Q: A single histidine sits among the lysines, arginines and hydrophobic residues of this site on large ribosomal subunit protein uL18, from a Candidatus Woesearchaeota archaeon. The binder is a 63-residue minibinder with three helices.

The target sequence is: MKSYKKKTVAFRRKREGKTNYHKKLKTLSGRKIRLVVRPSLKGLTIQLISFQSGGDKVIYGIDVSALKKLGWKGNGGNVSAAYLLGYLLGKKIVKKVPEAILDTGIFSLTKGNRIYACLKGVLDAGLNVPHSIEILPPEDRLSGKHIEEYANKLKTEDAQKFEKVFALYIKGGLDPAHFSKHFKEIKEKIAKL

The starting design is: QSLSKEELERLVKIYLALNDDNPELSEEGERELEKMLIEGYSKMSKKDREKFRKEAIRRWNAR

Modelled complex:
Amino acid sequence: MKSYKKKTVAFRRKREGKTNYHKKLKTLSGRKIRLVVRPSLKGLTIQLISFQSGGDKVIYGIDVSALKKLGWKGNGGNVSAAYLLGYLLGKKIVKKVPEAILDTGIFSLTKGNRIYACLKGVLDAGLNVPHSIEILPPEDRLSGKHIEEYANKLKTEDAQKFEKVFALYIKGGLDPAHFSKHFKEIKEKIAKL
Amino acid sequence: QSLSKEELERLVKIYLALNDDNPELSEEGERELEKMLIEGYSKMSKKDREKFRKEAIRRWNAR
Repeated sequence: MKSYKKKTVAFRRKREGKTNYHKKLKTLSGRKIRLVVRPSLKGLTIQLISFQSGGDKVIYGIDVSALKKLGWKGNGGNVSAAYLLGYLLGKKIVKKVPEAILDTGIFSLTKGNRIYACLKGVLDAGLNVPHSIEILPPEDRLSGKHIEEYANKLKTEDAQKFEKVFALYIKGGLDPAHFSKHFKEIKEKIAKL
Repeated sequence: QSLSKEELERLVKIYLALNDDNPELSEEGERELEKMLIEGYSKMSKKDREKFRKEAIRRWNAR
């Protein structure tokens, strides 16, 4: 309905409503910044967006390329990458944006695991983001223990399948049997920023 | 339109497969599952969407 009701724009033109609007927007409790989490070809794009009458303003944006610059060798679109990207964003911006409201759009239906992993990363960095029901991935999923355990199983039980399933990990220089160690290394790099 | 038990079960399994973070799931396979879930979800009533979400969360938490 927002596109059909133009009351905010029309209201502002009718009067000094910009002054009254500005007074409401000046209260810190009345200014909400959105944490916009969206799937991308690279895995995930995260933006902090401020509501403004003339259009939304992107305060900060980040994608998986930032993790690759820190040495992340894993898949850019898995649960671990989503957590690390959220943690990285949070560490970079928490002093300027201490709180936000999560905005997932429709992607919580198909990519909820990655979205809520990203949320956990942002929370661990210190941002206050309200969330109604805790469906955050467990720590084993965040660290990629499920990937590591499967890789170790295949390594001993079916070496051909191991090489097929994990070809891209190995090509990228990551032994998936030690995935959780790599996750911890990158997380520690982010923690020191 | 009421969601059959069979269709509910099928869509919940797709939801869980998409959220499993499975290294064997290809990008093409993921896109196909996403398409199926979105299509099924779009045909649901508000009541059926709530039923689906409750069951999906229940099964997810039981893992």

What kind of evidence is there for comparing designs?

A: Structures and binding outcomes alike are computer predictions, and none is measured. Each design is compared with the reference, meaning the best design so far, from which it is made.

Q: What does W60N do, in the binder's third helix?

A: Predicted affinity rises. Trp60 has no stable contact with the target, whereas Asn60 forms a hydrogen bond with the target's Asn113. Elsewhere, the binder's Asn19 gains a hydrogen bond to the backbone of target Thr110 and rests against Lys111, and binder Asp21 meets target Ile147. In exchange, the binder's backbone at Asp20 and Asp21 loses hydrogen bonds to target Arg141 and His146, and its Phe52 eases away from target Leu109.

A small amide probably suits this polar spot better than a bulky indole, though the other shifts may contribute. This design becomes the reference, and W60N is carried forward.

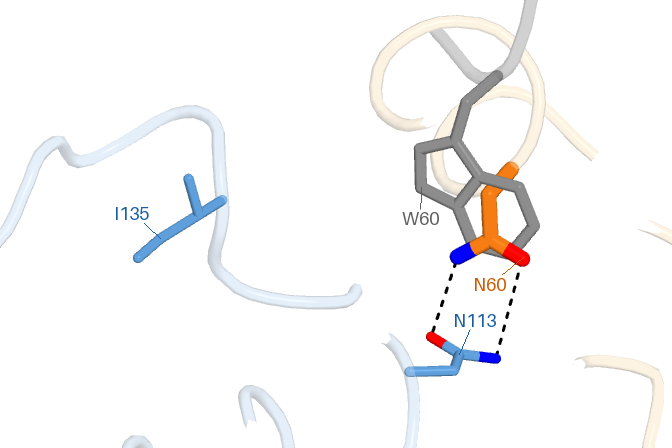
W60N is shown with target Asn113 and Ile135, with the old side chain in gray, the new one in orange and the target's residues in blue. Dashes in these pictures mark polar contacts in a single prediction; some don't hold up in repeat predictions, and the text doesn't count them.

Q: How does E34Y fare, in the second helix?

A: It is predicted to bind far worse. In the reference, Glu34 lies against the target's Thr110 and forms a salt bridge with its Lys111. With tyrosine, the binder cannot be placed reliably on the target, so there are no new contacts to read. Losing the charge while adding a large ring is a plausible cause.

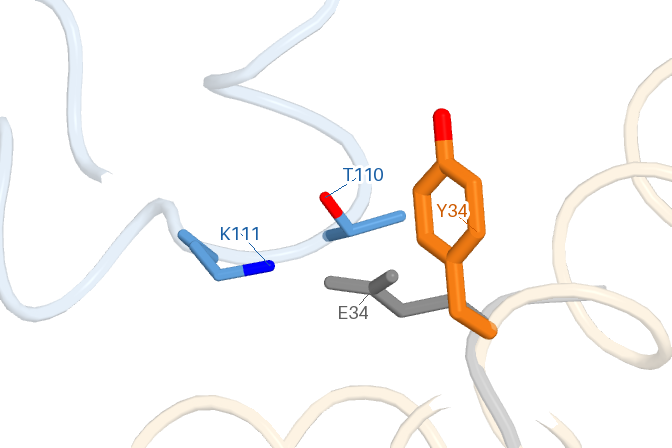
E34Y is overlaid on the reference pose beside target Thr110 and Lys111.

Q: And E34A, at the same position?

A: Predicted affinity is lower than for the reference. Ala34 still touches target Thr110, but it cannot pair with Lys111. The binder's Glu30 also loses its salt bridge to that lysine, and its Asn19 loses its hold on target Thr110 and Lys111. This suggests that Glu34 helps organize several contacts around the lysine.

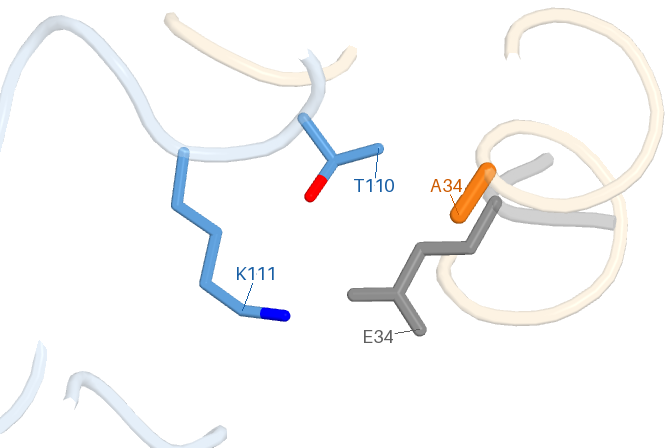
E34A is shown with target Thr110 and Lys111.

Q: What about I38Q, one turn further along that helix?

A: The mutation is predicted to weaken binding. Ile38 sits against the target's Thr110, while Gln38 only grazes that residue and Leu109. Binder Ile57 gains contact with target Tyr116, but binder Glu27 parts from target Leu41. A branched hydrocarbon likely covers the threonine better than a flexible polar side chain does.

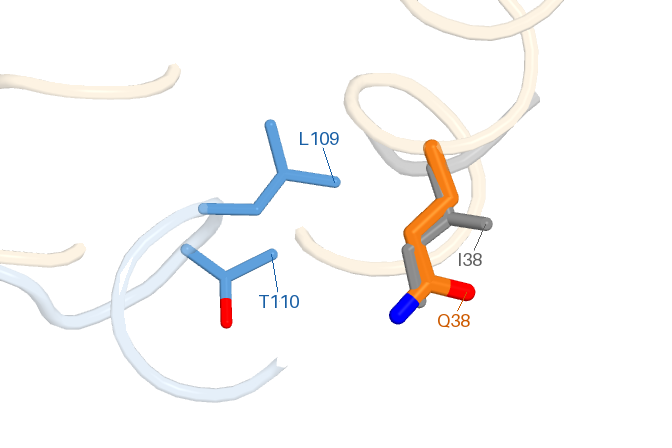
I38Q appears beside target Leu109 and Thr110.

Q: What happens with D21R, in the loop between the binder's first two helices?

A: Predicted affinity falls sharply. Asp21 nestles among the target's Asn78, Val79, His146 and Ile147, hydrogen bonding to the backbone of Val79 and to His146, the site's lone histidine. The arginine design has no dependable bound arrangement. A long, positive hydrogen bond donor is presumably a poor substitute for a short, negative acceptor in this niche.

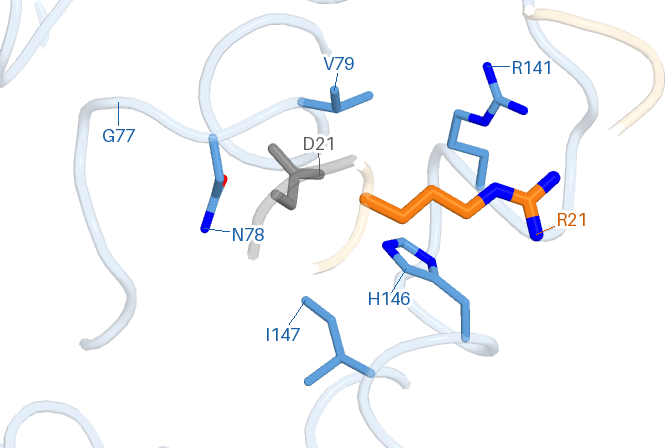
D21R is shown among target Gly77, Asn78, Val79, Arg141, His146 and Ile147.

Q: And D21G, which removes that side chain?

A: That design ranks far lower than the reference. Gly21 keeps none of the aspartate's contacts in any lasting way. The binder's Pro23 also comes off target Tyr150 and Phe166, and its Glu30 loses the salt bridge to target Lys111. Excess bulk cannot be the cause here, so the aspartate seems to act as an anchor that positions the rest of the loop. Glycine's flexibility may add to the loss.

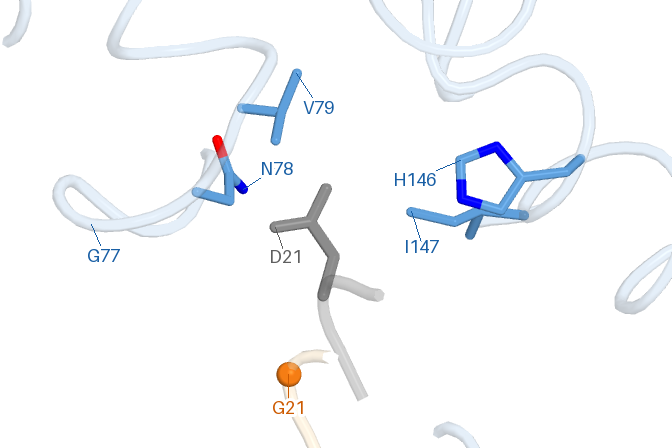
D21G is shown with target Gly77, Asn78, Val79, His146 and Ile147.

Q: How does E30A compare, in the second helix?

A: Predicted affinity is about the same, and the reference stays. Glu30 touches the target's Leu41 and forms a salt bridge with its Lys111, while Ala30 makes no persistent contact. Binder Phe52 regains its contact with target Leu109. This salt bridge appears dispensable, perhaps because the binder's Glu34 is still available to pair with the same lysine.

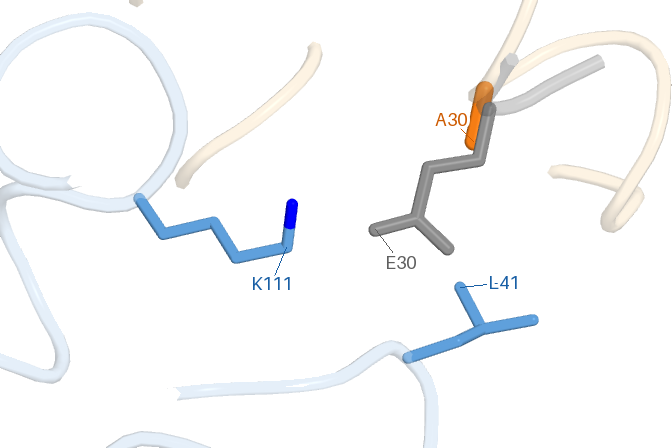
E30A appears with target Leu41 and Lys111.

Q: What does N61D do, near the end of the third helix?

A: It is predicted to bind worse. Asn61 hydrogen bonds to the backbone of the target's Glu134 and Leu136 and leans on its Pro138, whereas Asp61 merely brushes Glu134. Binder Asp20 recovers its backbone hydrogen bond to target Arg141 and binder Glu27 meets target Lys42, but binder Asp21 loses contact with target Ile147.

The likely explanation is that asparagine's amide can donate hydrogen bonds to backbone carbonyls, and a charged aspartate cannot. The target's glutamate may also repel it.

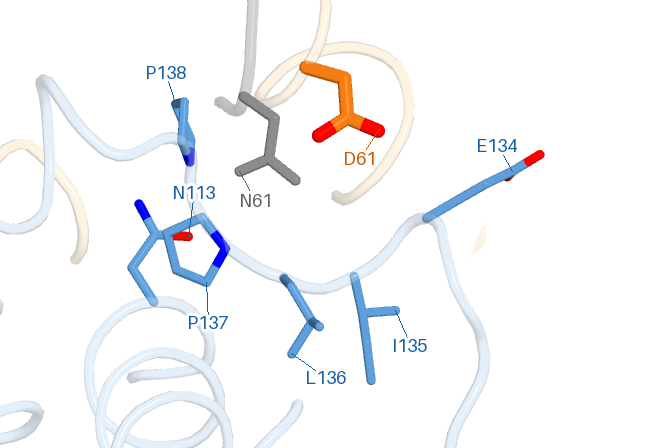
N61D is shown with target Asn113 and the stretch from Glu134 to Pro138.

Q: What about the opposite swap in the loop, D21N?

A: Predicted affinity is much lower. Although it has nearly the shape of aspartate, Asn21 keeps only a faint contact with target His146 and loses the hydrogen bonds. Binder Asn19 lets go of target Thr110 and Lys111, and binder Pro23 leaves target Phe166, while binder Phe52 returns to target Leu109. Since size hardly changes, the carboxylate itself seems to be what matters, through its charge and its ability to accept hydrogen bonds.

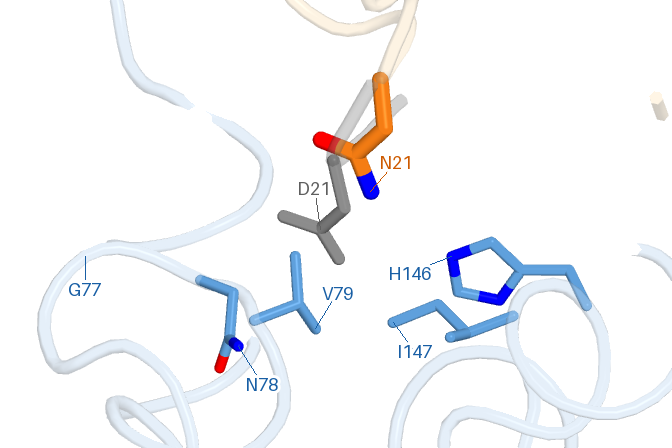
D21N appears among target Gly77, Asn78, Val79, His146 and Ile147.

Q: How does F52S turn out, in the third helix?

A: It is predicted to weaken binding greatly. Phe52 only skims the target's Leu109 in the reference, yet the serine design has no trustworthy placement on the target. The interface contacts do not explain so large a loss. The ring may support the packing of the binder's own helices, but that is an inference.

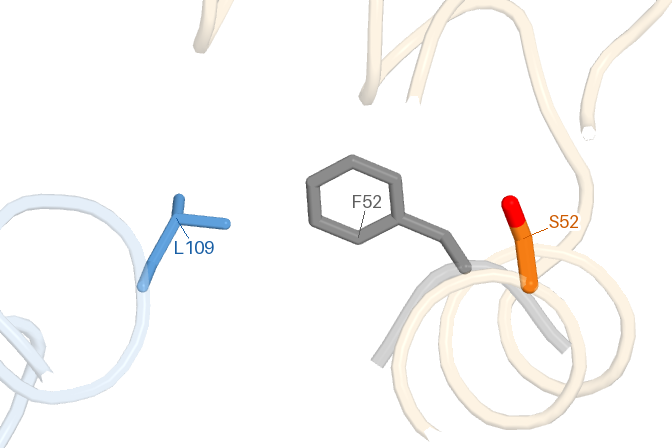
F52S is overlaid on the reference pose next to target Leu109.

Q: And R63Q, at the binder's C-terminus?

A: The design ranks about level with the reference, which is kept. Arg63 lies near the target's Arg141, placing positive charges together, and Gln63 removes that pairing while making only marginal contact. The repulsion probably costs little, since a residue at the end of a chain can often move aside into water.

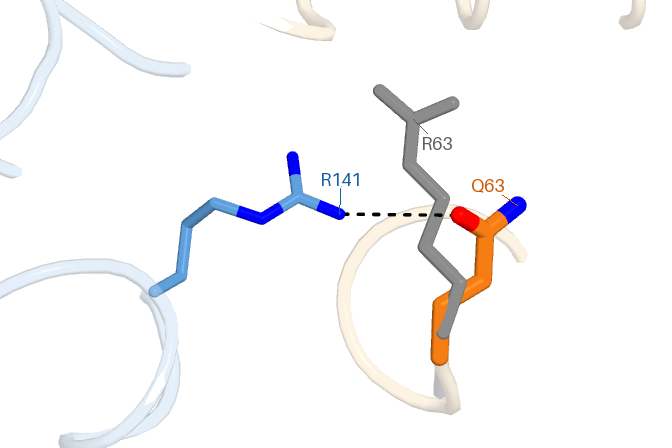
R63Q is shown beside target Arg141.

Q: What does D21M give, with a hydrophobic side chain in the loop?

A: Predicted affinity falls steeply. Where Asp21 has a defined seat against target Val79 and His146, the methionine design yields no convincing complex. Methionine offers nonpolar surface but cannot reproduce the carboxylate's hydrogen bonds, which plausibly accounts for the result.

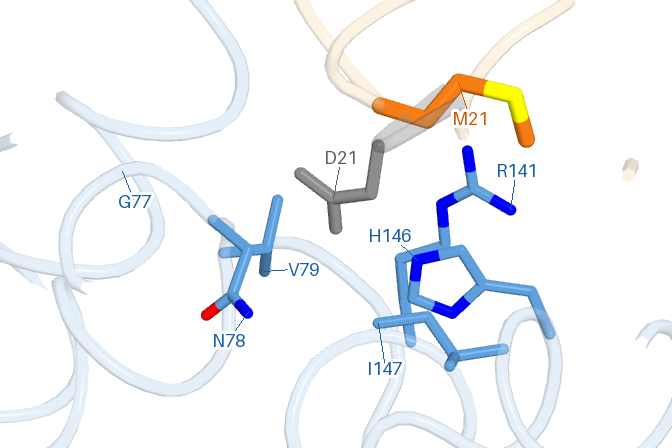
D21M is overlaid on the reference pose among target Gly77, Asn78, Val79, Arg141, His146 and Ile147.

Q: And D21S, with a small polar one?

A: This design is also predicted to bind far worse, and its position on the target is uncertain. Serine can form hydrogen bonds, but it is neutral and may be too short to span the target's Val79 backbone and His146. Arginine, glycine, asparagine, methionine and serine all rank far below aspartate, which is consistent with a need for negative charge here.

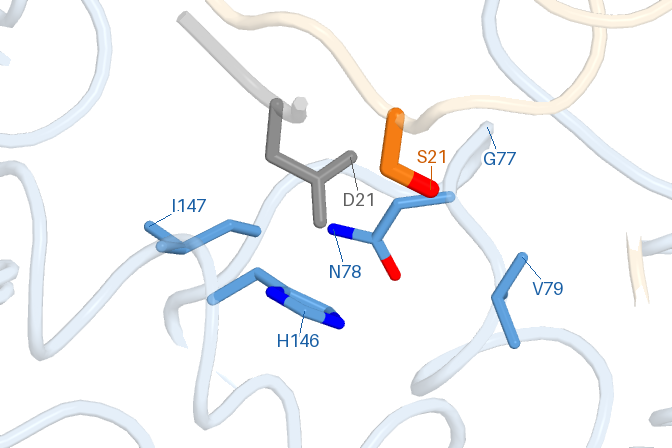
D21S is shown with target Gly77, Asn78, Val79, His146 and Ile147.

Q: What happens with E34Q, back in the second helix?

A: It ranks lower. Gln34 preserves the contact with target Thr110 but gives up the salt bridge to Lys111, and binder Glu27 loses touch with target Leu41. Glutamine is close to glutamate in size, so the missing charge is the likeliest cause. That fits alanine and tyrosine as well, with tyrosine's bulk perhaps explaining its larger drop.

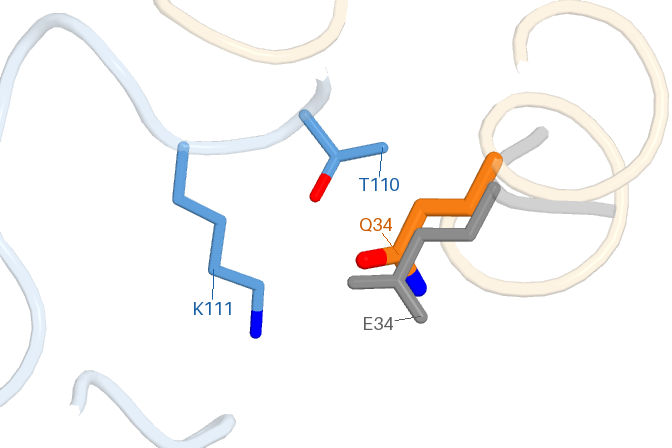
E34Q appears with target Thr110 and Lys111.

Q: How does Y41I fare, further along the binder's second helix?

A: Predicted affinity is much higher, and this design becomes the reference. Both Tyr41 and Ile41 rest against the target's Leu109, so the partner is unchanged and the differences appear elsewhere. Binder Tyr15 now lies against target Thr110 and Gly112, and binder Leu18 reaches target Lys111. Meanwhile, the binder's Glu27, Glu34 and Leu37 lose their packing against the target's Leu41, Thr110 and Leu109, respectively.

The smaller, branched side chain may let the first helix settle closer to this stretch of the target, although the exchange of contacts does not fully explain the size of the gain.

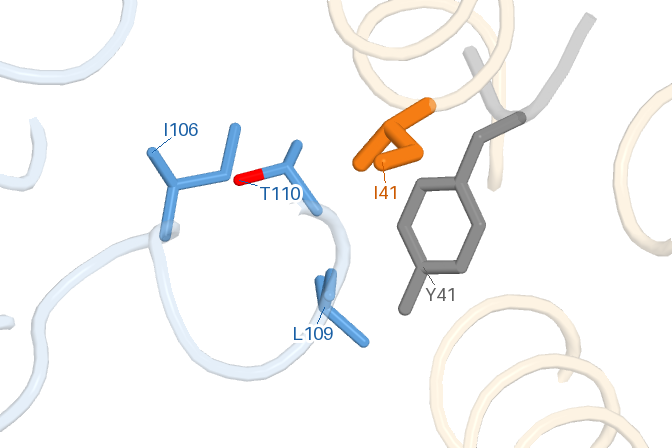
Y41I is shown with target Ile106, Leu109 and Thr110.

Q: Which design is best overall?

A: It is W60N+Y41I, which is predicted to bind far better than the starting design and has a confidently modelled interface.

Its sequence is: QSLSKEELERLVKIYLALNDDNPELSEEGERELEKMLIEGISKMSKKDREKFRKEAIRRNNAR

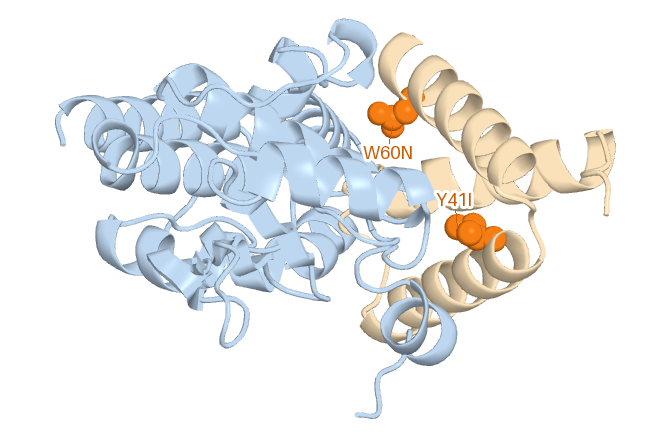
The whole final complex is shown with the target in pale blue, the binder in pale orange and the side chains changed by W60N+Y41I as orange spheres.

Q: What does this target want from a binder?

A: The predictions favor an aspartate at binder position 21, hydrogen bonded to the target's Val79 backbone and His146, and a glutamate at position 34 to pair with target Lys111. Near the target's Leu109 and Thr110 they favor hydrophobic binder residues: isoleucine over tyrosine at 41, isoleucine over glutamine at 38, and phenylalanine over serine at 52, the last possibly for the binder's own fold. Toward the end of the third helix they favor asparagines, at 60 for target Asn113 and at 61 for the backbone of target Glu134 and Leu136.

They argue against replacing the binder's Asp21, even with asparagine, and against neutralizing Glu34, making positions 38 or 52 polar, or putting an acid at 61. Binder positions 30 and 63 look more forgiving, accepting alanine and glutamine, respectively, with little change in predicted affinity.